# Shaping a minibinder against RecX

The target is the regulatory protein RecX, or possibly one domain of it, from an unclassified Chloroflexota bacterium.

Target sequence: MQENSEGLLDNDETILVMVHKRIRKRAGYDLDSEDITRALGELGYPLTEDEVLEGLGHLKREGYIRAFEDTDETVRRNPRIVRYWGLEITPEGAMKAIDLMNQFRYGA

Starting binder, 68 residues in three helices: SEEDLTAKERRLVRQLRDYLRARKEQGNLELAVKKLVRYANSKYSDEEEREKFLDIVAAVLKEVLREQ

Here is the predicted structure of the unmutated complex.
Amino acid sequence: MQENSEGLLDNDETILVMVHKRIRKRAGYDLDSEDITRALGELGYPLTEDEVLEGLGHLKREGYIRAFEDTDETVRRNPRIVRYWGLEITPEGAMKAIDLMNQFRYGA
Amino acid sequence: SEEDLTAKERRLVRQLRDYLRARKEQGNLELAVKKLVRYANSKYSDEEEREKFLDIVAAVLKEVLREQ
């Protein structure tokens, strides 16, 4: 039942579009997960850092981005990713981001 | 040497190896190294920490370059 939100991006898609936009704007490419969280908040689409980390993890696994992972080594058995850094977008990710932005434009 | 590295640093080495290999295959190795240097300068205000990171990058780079 949900609302009319079927045209809204899920978190993964929104994060990918943000990565694409920020990479195009930044020389030097020092983009990390905190930068993404902040940028989304500034646009009125606030995700928690954990939600951003989860989405970046999915995007990396699917081959849409590359990133280094910082883990919390104090967690004994399952080190937890607490930060992605050195974010880059793959060609597949860039194409997907462009498709998603077109859907926003025409998905009414 | 690996014996002197923390678990976090050993994970960094593994990630750097994969990253630099991929960038070498793409012909982008110089840009990749420049980005890592820029990151180190931004991330580490303490010179000893910065030098440690860059020493790790250099060691992995040497390893990757020997593979061809």
């Amino acid at each position: 039942m949900q609302e009319n939100s079927e045209g809204l991006l899920d978190n993964d898609e929104t994060i990918l579009v943000m990565v694409h936009k920020r990479i195009r704007k930044r020389a030097g490419y020092d983009l990390d997960s905190e930068d993404i969280t902040r940028a989304l908040g500034e646009l009125g689409y606030p995700l928690t850092e954990d939600e951003v980390l989860e989405g970046l993890g999915h995007l990396k696994r699917e081959g849409y981005i590359r990133a280094f992972e910082d883990t919390d080594e104090t967690v004994r058995r399952n080190p937890r990713i607490v930060r992605y850094w050195g974010l880059e977008i793959t060609p597949e990710g860039a194409m997907k981001a462009i498709d998603l932005m077109n859907q926003f434009r025409y998905g009414a | 040497s690996e014996e002197d590295l923390t678990a976090k640093e050993r994970r960094l080495v593994r990630q750097l190896r994969d990253y630099l290999r991929a960038r070498k295959e793409q012909g982008n190795l110089e840009l990749a190294v420049k980005k890592l240097v820029r990151y180190a300068n931004s991330k580490y205000s303490d010179e000893e920490e910065r030098e440690k990171f860059l020493d790790i990058v250099a060691a992995v780079l040497k390893e990757v370059l020997r593979e061809q």

The site spans target strands bearing Phe68, Glu69, Arg83 and Trp85, along with neighbouring loops and helices. All structures and outcomes here are computed predictions, untested by experiment. Each round mutates the incumbent, the best design so far. Mutated residues always belong to the binder.

## Helices 1 and 2 across the strands

Are Leu16 to Ile, Gln26 to Leu and Tyr39 to Glu predicted to favour binding? Leu16 touches target Phe68, Gln26 has no stable partner, and Tyr39 lies against target Arg83 and Trp85, hydrogen-bonding to the arginine.

No, they are unfavourable. No reliable pose emerges. Losing the ring beside Trp85 may hurt, but no mutation can be singled out.

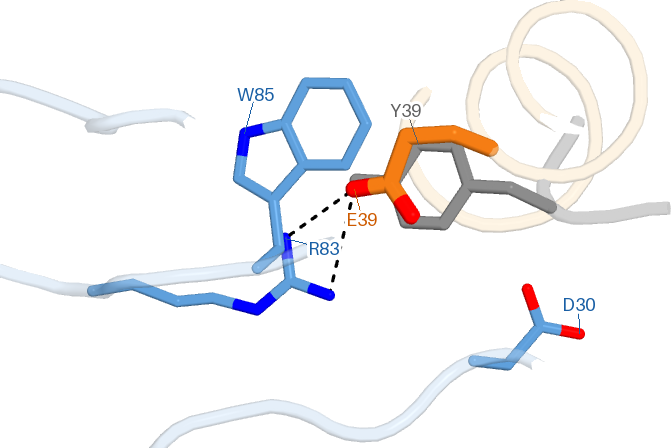
Tyr39 to Glu near target Asp30, Arg83 and Trp85, with the old side chain gray, the new orange and target residues blue. The close-ups each come from a single predicted structure, whose polar contacts are dashed; only those that persist from model to model count as bonds in the text.

Is a variant with Gln15 to Val, Tyr19 to Val and Lys35 to Met expected to bind worse than the incumbent? Gln15 touches target Phe68 and hydrogen-bonds to Glu69's backbone, Tyr19 also meets Phe68, and Lys35 meets target Tyr29 and salt-bridges Glu88.

Yes, far worse, and its placement is uncertain. The new side chains cannot make those polar bonds, a plausible cost.

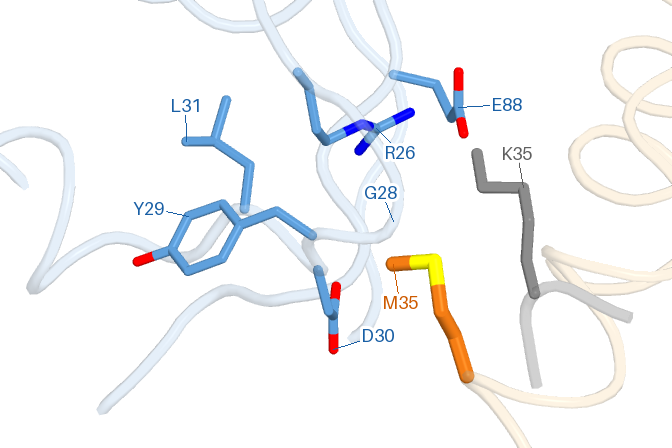
Lys35 to Met near target Tyr29, Asp30 and Glu88.

What happens to predicted binding with Tyr19 to Lys, Arg23 to Leu and Tyr39 to Leu? The tyrosines cover target Phe68, Arg83 and Trp85, while Arg23 pairs with target Glu88.

It probably deteriorates sharply. The model finds no convincing pose, perhaps because aromatic packing and a salt bridge go together.

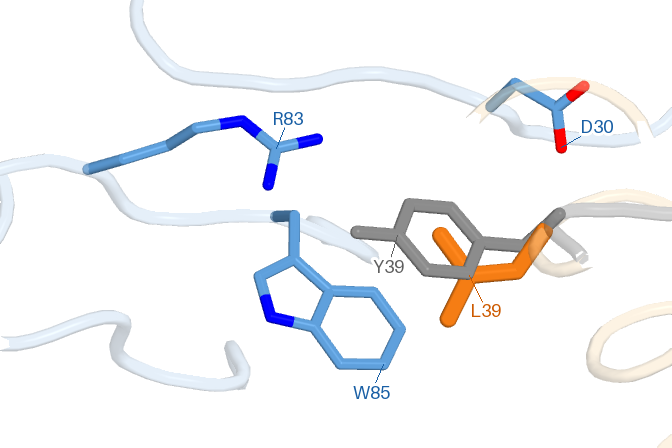
Tyr39 to Leu near target Asp30, Arg83 and Trp85, with the designs superimposed.

## Around target Phe68 and Trp85

Is Gln15 to Asp alone favourable in the prediction? This helix 1 glutamine rests against target Phe68 and Glu69.

Yes, and the variant becomes the incumbent. Asp15 stays on Phe68 and salt-bridges target Lys60, which likely outweighs repulsion from Glu69. Binder Leu12 also reaches Phe68, and Tyr39 hydrogen-bonds to target Asp70, though binder Phe53 leaves Trp85.

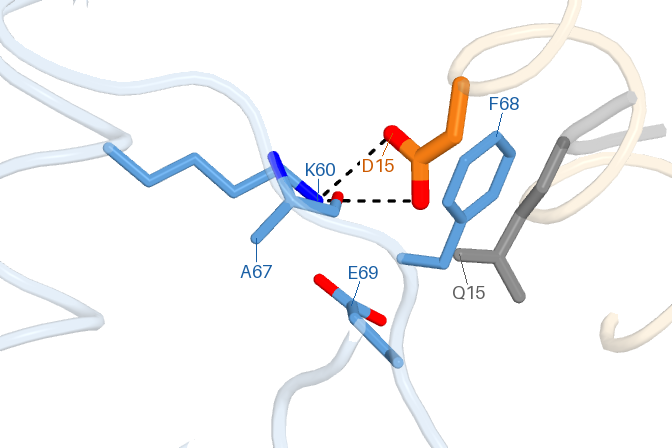
Gln15 to Asp among target Lys60, Ala67, Phe68 and Glu69.

Do Arg14 to Tyr, Leu16 to Lys and Leu36 to His worsen predicted binding? Arg14 pairs with target Glu69 near Lys60. Both leucines touch target Phe68, and Leu36 also meets Trp85.

Yes, greatly, leaving no dependable pose. Polar side chains probably suit this aromatic patch poorly, although the lost salt bridge could also matter.

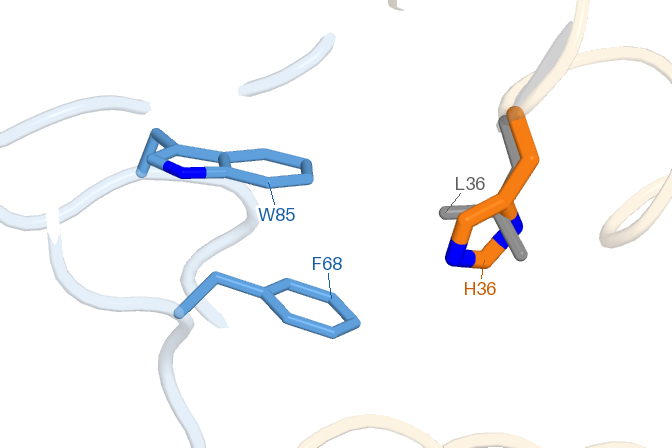
Leu36 to His beside target Phe68 and Trp85, with the designs superimposed.

What does Leu16 to Ala alone do to predicted binding? The leucine sits against target Phe68.

Binding probably deteriorates. Ala16 still reaches the ring, but with these neighbours a lone methyl group may cover it less well.

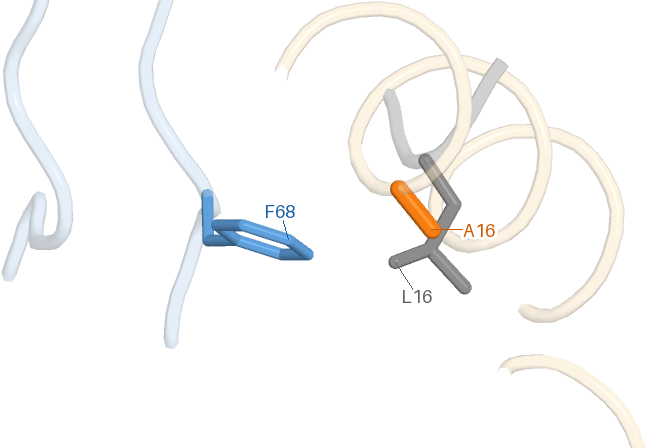
Leu16 to Ala beside target Phe68.

Are Tyr19 to Met, Lys35 to Phe, Tyr39 to Leu and Lys43 to Arg favourable in the model? Tyr19 touches target Phe68 and Glu88, Lys35 grazes target Gly28 and Asp30, Tyr39 hydrogen-bonds to target Asp70 and Trp85, and Lys43 pairs with Asp70.

Yes, and all four carry forward. Met19 meets target Arg66 and Glu88, Phe35 covers target Gly28, Gly86 and Glu88, and Leu39 nestles among target Asp30, Phe68, Trp85 and Gly86. Arg43 lies on Trp85 and salt-bridges target Asp30 and Asp32. Nonpolar packing bordered by charge pairs may explain the shared gain.

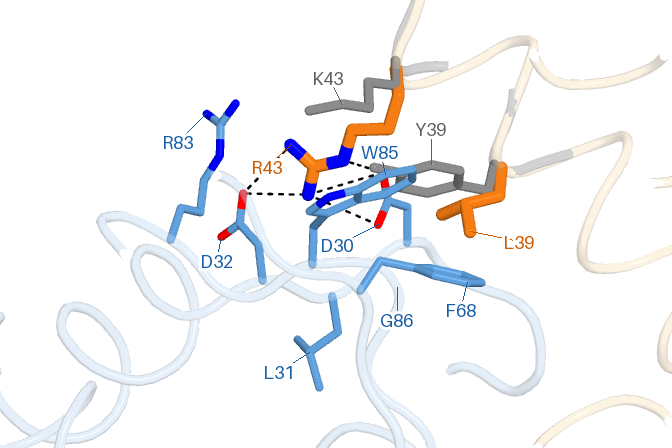
Tyr39 to Leu and Lys43 to Arg near target Asp30, Asp32, Phe68 and Trp85, with the designs superimposed.

## The polar rim

Is predicted binding worse with Arg11 to Lys, Asp15 to Asn, Ala22 to Gly and Ser42 to Ala? Arg11 hydrogen-bonds to target Thr71, Asp15 pairs with target Lys60, Ala22 brushes target Arg66, and Ser42 hydrogen-bonds to target Asp30.

Yes, much worse, with no trustworthy pose. Individually modest changes may weaken several polar anchors at once.

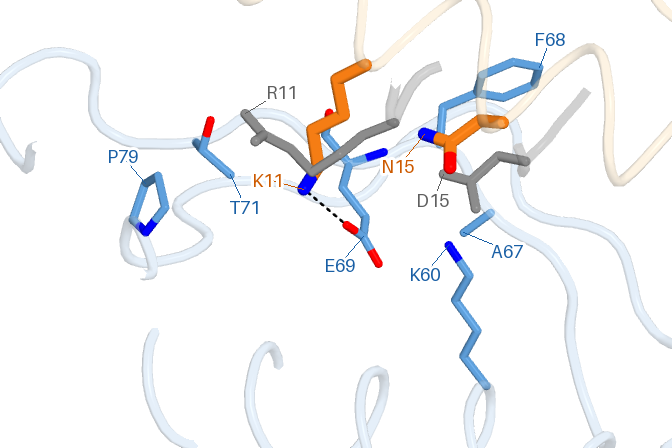
Asp15 to Asn and Arg11 to Lys near target Lys60, Glu69 and Thr71.

What happens to modelled binding with Gln26 to Glu? This helix 1 residue touches target Pro91.

It probably stays level, so the incumbent remains. Glu26 keeps Pro91 and salt-bridges target Arg66, but a pair at the rim may barely repay the cost of displacing water.

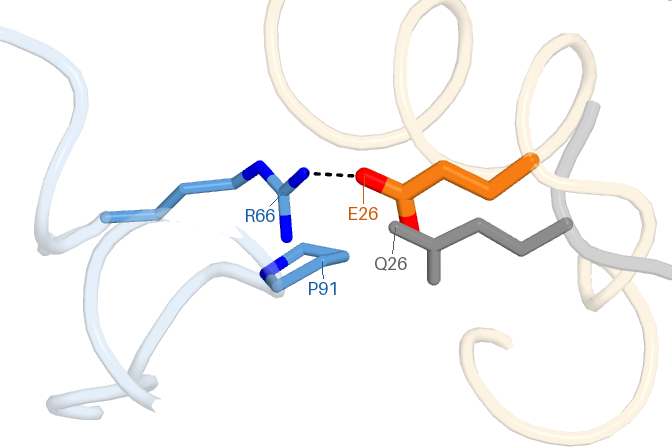
Gln26 to Glu beside target Arg66 and Pro91.

Are Lys8 to His, Arg11 to Leu, Arg23 to Asn and Arg43 to Ser predicted to help? Lys8 skims target Thr71 and Glu73, Arg11 bonds to Thr71, Arg23 pairs with target Glu88, and Arg43 meets target Asp30, Asp32 and Trp85.

No, they are strongly unfavourable, and the pose is unresolved. Stripping positive charge opposite an acidic surface is a likely cause.

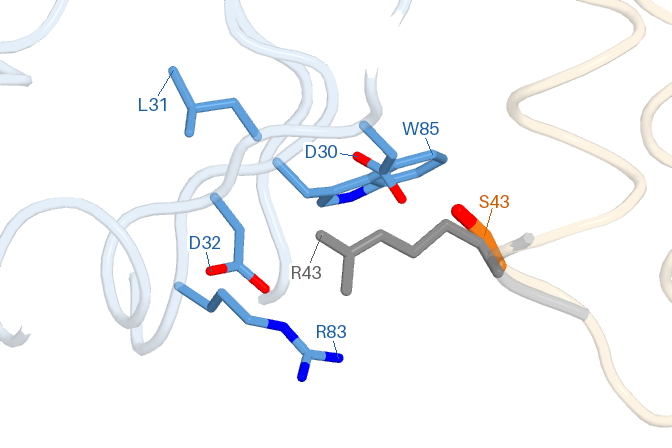
Arg43 to Ser near target Asp30, Asp32 and Trp85, with the designs superimposed.

Is a variant with Arg11 to Gly, Asp15 to Asn, Leu16 to Thr and Met19 to Ile expected to bind worse? In order, the old residues engage target Thr71, Lys60, Phe68, and Arg66 with Glu88.

Yes, worse. Gly11 loses contact, Asn15 offers Lys60 a hydrogen bond instead of a salt bridge, and Thr16 only grazes Phe68. Ile19 meets Arg66 and Phe68, apparently without compensating.

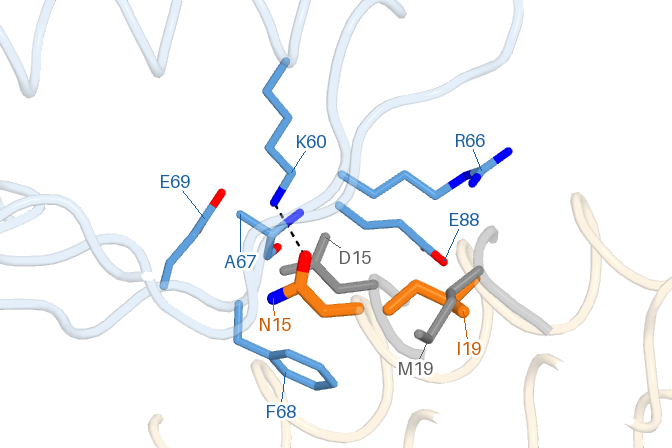
Asp15 to Asn and Met19 to Ile near target Lys60, Arg66, Phe68 and Glu88.

What happens to predicted binding with Leu12 to Ile, Leu16 to Ala and Arg23 to His? Both leucines touch target Phe68, while Arg23 pairs with target Glu88 close to the like-charged Arg66.

It probably improves, and this becomes the incumbent. Ile12 and Ala16 stay on Phe68, joined by binder Met19 and Phe53. His23 hydrogen-bonds to Glu88, perhaps with less repulsion from Arg66. Ala16 hurt on its own earlier, so its effect may depend on its neighbours, or the other mutations may offset it.

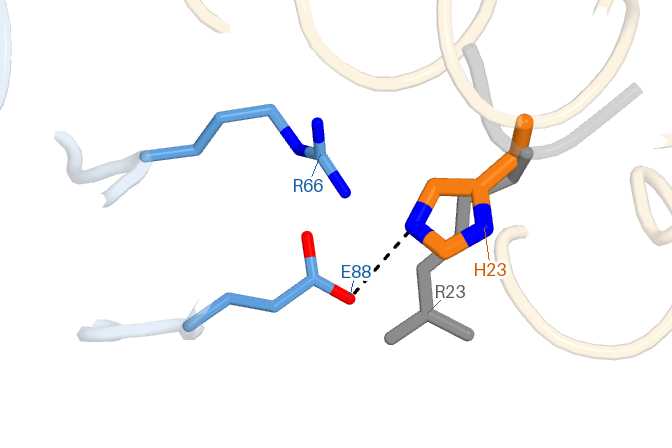
Arg23 to His beside target Arg66 and Glu88.

## The binder's outer surface and interface edges

Is Lys62 to Ala favourable for predicted binding? This helix 3 lysine has no lasting target contact.

It is neutral and is not kept. Ala62 is likewise out of contact, which probably explains the indifference.

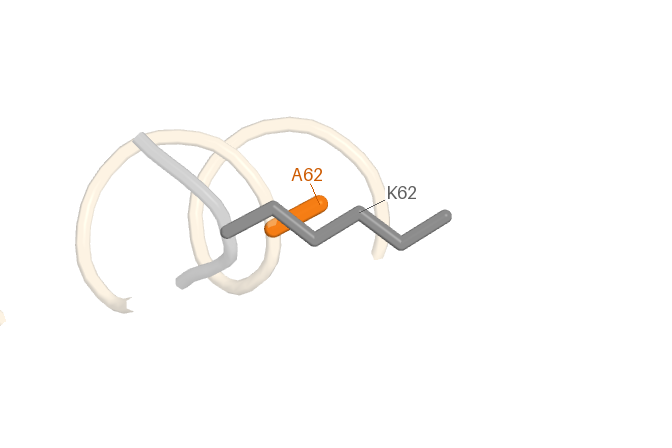
Lys62 to Ala, with no target residue close enough to show.

Is Ala22 to Gly worse than the incumbent in the model? The helix 1 alanine only brushes target Arg66.

No, it is better, and Gly22 stays. It brushes Arg66 just as lightly, so the contacts do not explain the gain.

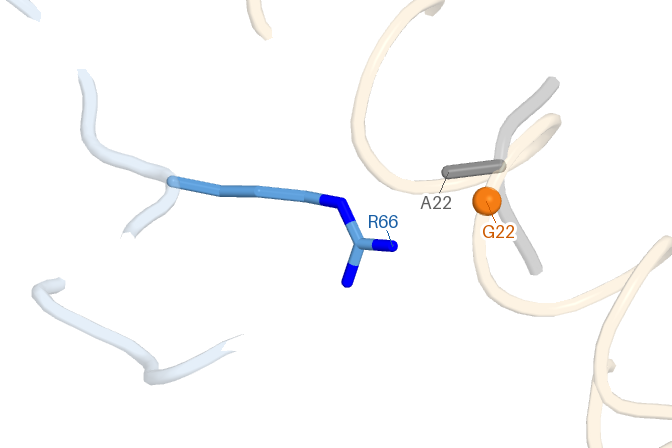
Ala22 to Gly beside target Arg66.

What does Gln26 to Glu do to predicted binding in this background? Gln26 now hydrogen-bonds to target Arg66 besides touching Pro91.

Binding probably stays level, and Gln26 remains. Glu26 turns the hydrogen bond into a salt bridge but sits near target Glu92, which may cancel any benefit.

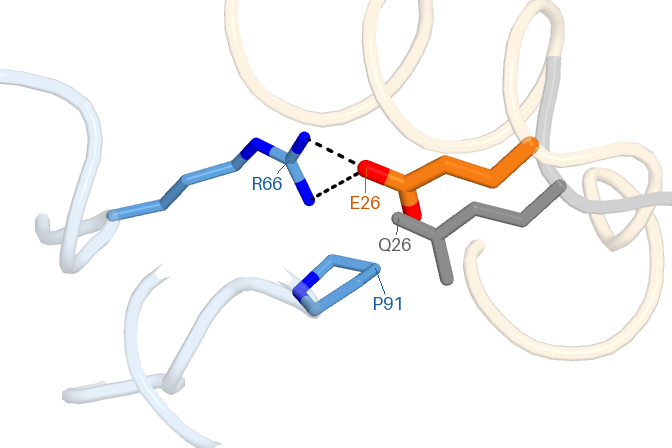
Gln26 to Glu near target Arg66 and Pro91.

Is Thr6 to Asn predicted to be favourable? Thr6 lies in a loop before helix 1, with no regular target partner.

It neither helps nor harms, and is dropped. Asn6 finds no partner either.

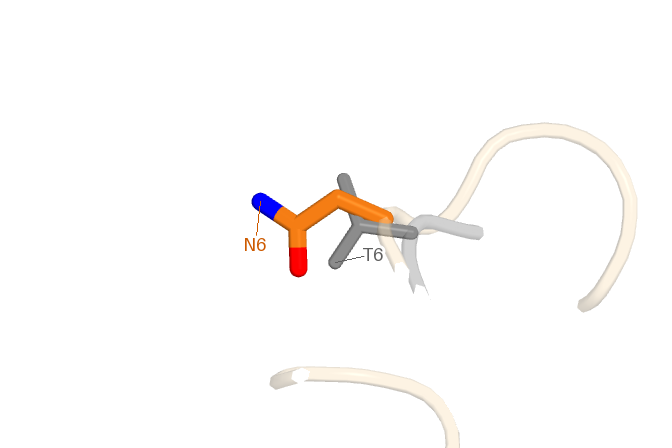
Thr6 to Asn, with no target residue close enough to show.

Does Arg43 to Thr worsen predicted binding? In the incumbent's model, this helix 2 arginine lies on target Trp85 and pairs with Asp70, near Arg83.

Yes, by a wide margin. Thr43 still touches Trp85 but loses the salt bridge. This single mutation suggests that a long, positive side chain is needed to reach the target's aspartates.

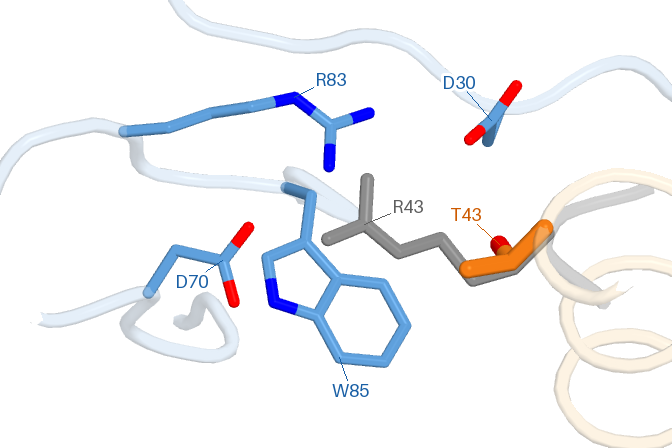
Arg43 to Thr among target Asp30, Asp70, Arg83 and Trp85.

What happens to predicted binding with Gln26 to Glu, Glu30 to Pro, Lys34 to Glu and Tyr44 to Phe? Gln26 meets target Arg66 and Pro91, binder Glu30 and Lys34 in helix 2 lack steady partners, and the loop residue Tyr44 touches target Trp85.

It probably improves, and all four are kept. Glu26 salt-bridges Arg66, Phe44 stays on Trp85, and Pro30 and Glu34 remain out of contact. Glu26 alone was neutral, so the others may contribute, perhaps by steadying the binder's fold.

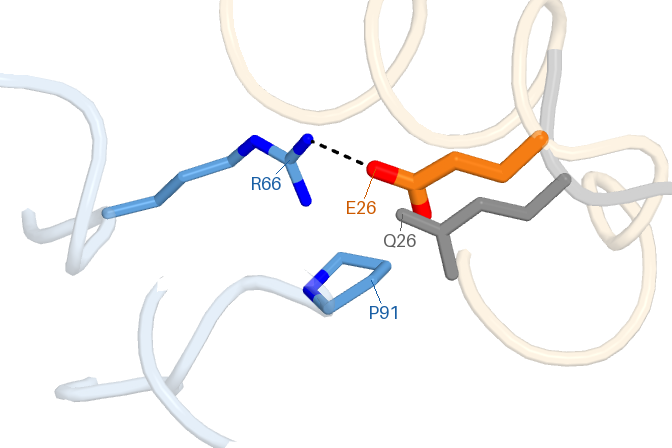
Gln26 to Glu with target Arg66 and Pro91.

Are Ala7 to Pro, Met19 to Arg, Glu48 to Ala and Lys52 to Ala favourable in the prediction? Ala7 skims target Glu73, Met19 rests on target Arg66 and Phe68, and the two helix 3 residues have no stable contacts.

They are neutral, and the incumbent stands. Pro7 and the new alanines hold no target contacts. Arg19 keeps methionine's partners, salt-bridges target Glu88 and hydrogen-bonds to Gly86's backbone. However, binder Asp15 loses target Ala67 and its bond to Glu69's backbone, possibly offsetting those gains.

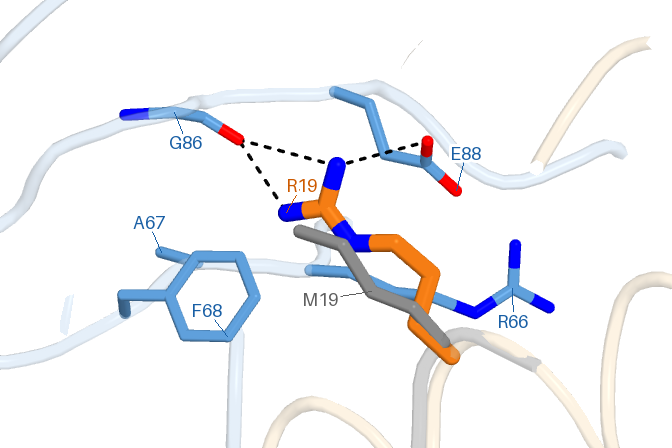
Met19 to Arg near target Arg66, Phe68, Gly86 and Glu88.

## The whole interface

The best design comes from the round that introduces Pro30 and Phe44. It is predicted to bind far better than the start, with a confidently modelled interface.

Final sequence: SEEDLTAKERRIVRDARDMLRGHKEEGNLPLAVEFLVRLANSRFSDEEEREKFLDIVAAVLKEVLREQ

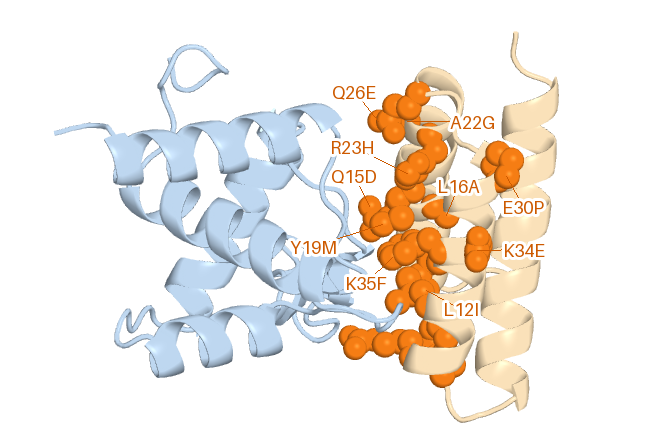
The final complex, with the target pale blue, the binder pale orange and side chains that differ from the start as orange spheres.

The predictions favour a nonpolar centre over target Phe68 and Trp85. Binder Ile12, Ala16, Met19 and Leu36 cover Phe68, Phe44 covers Trp85, Leu39 and Phe53 span both, and Phe35 lies on target Gly86.

Around that centre they favour matched charges, most clearly Asp15 facing target Lys60 and Arg43 reaching the target's aspartates. Binder Arg11 engages target Thr71 and Glu73, while binder Arg14, His23 and Ser42 meet target Glu69, Glu88 and Asp30 respectively. Glycine is preferred to alanine at binder position 22, and either Gln or Glu serves at 26.

The predictions argue against a short, neutral residue at binder position 43. More tentatively, since these mutations came in groups, they disfavour polar residues at 16 and 36, losing the charge at 15, and replacing Arg11. Extra salt bridges at the rim do not by themselves promise a gain.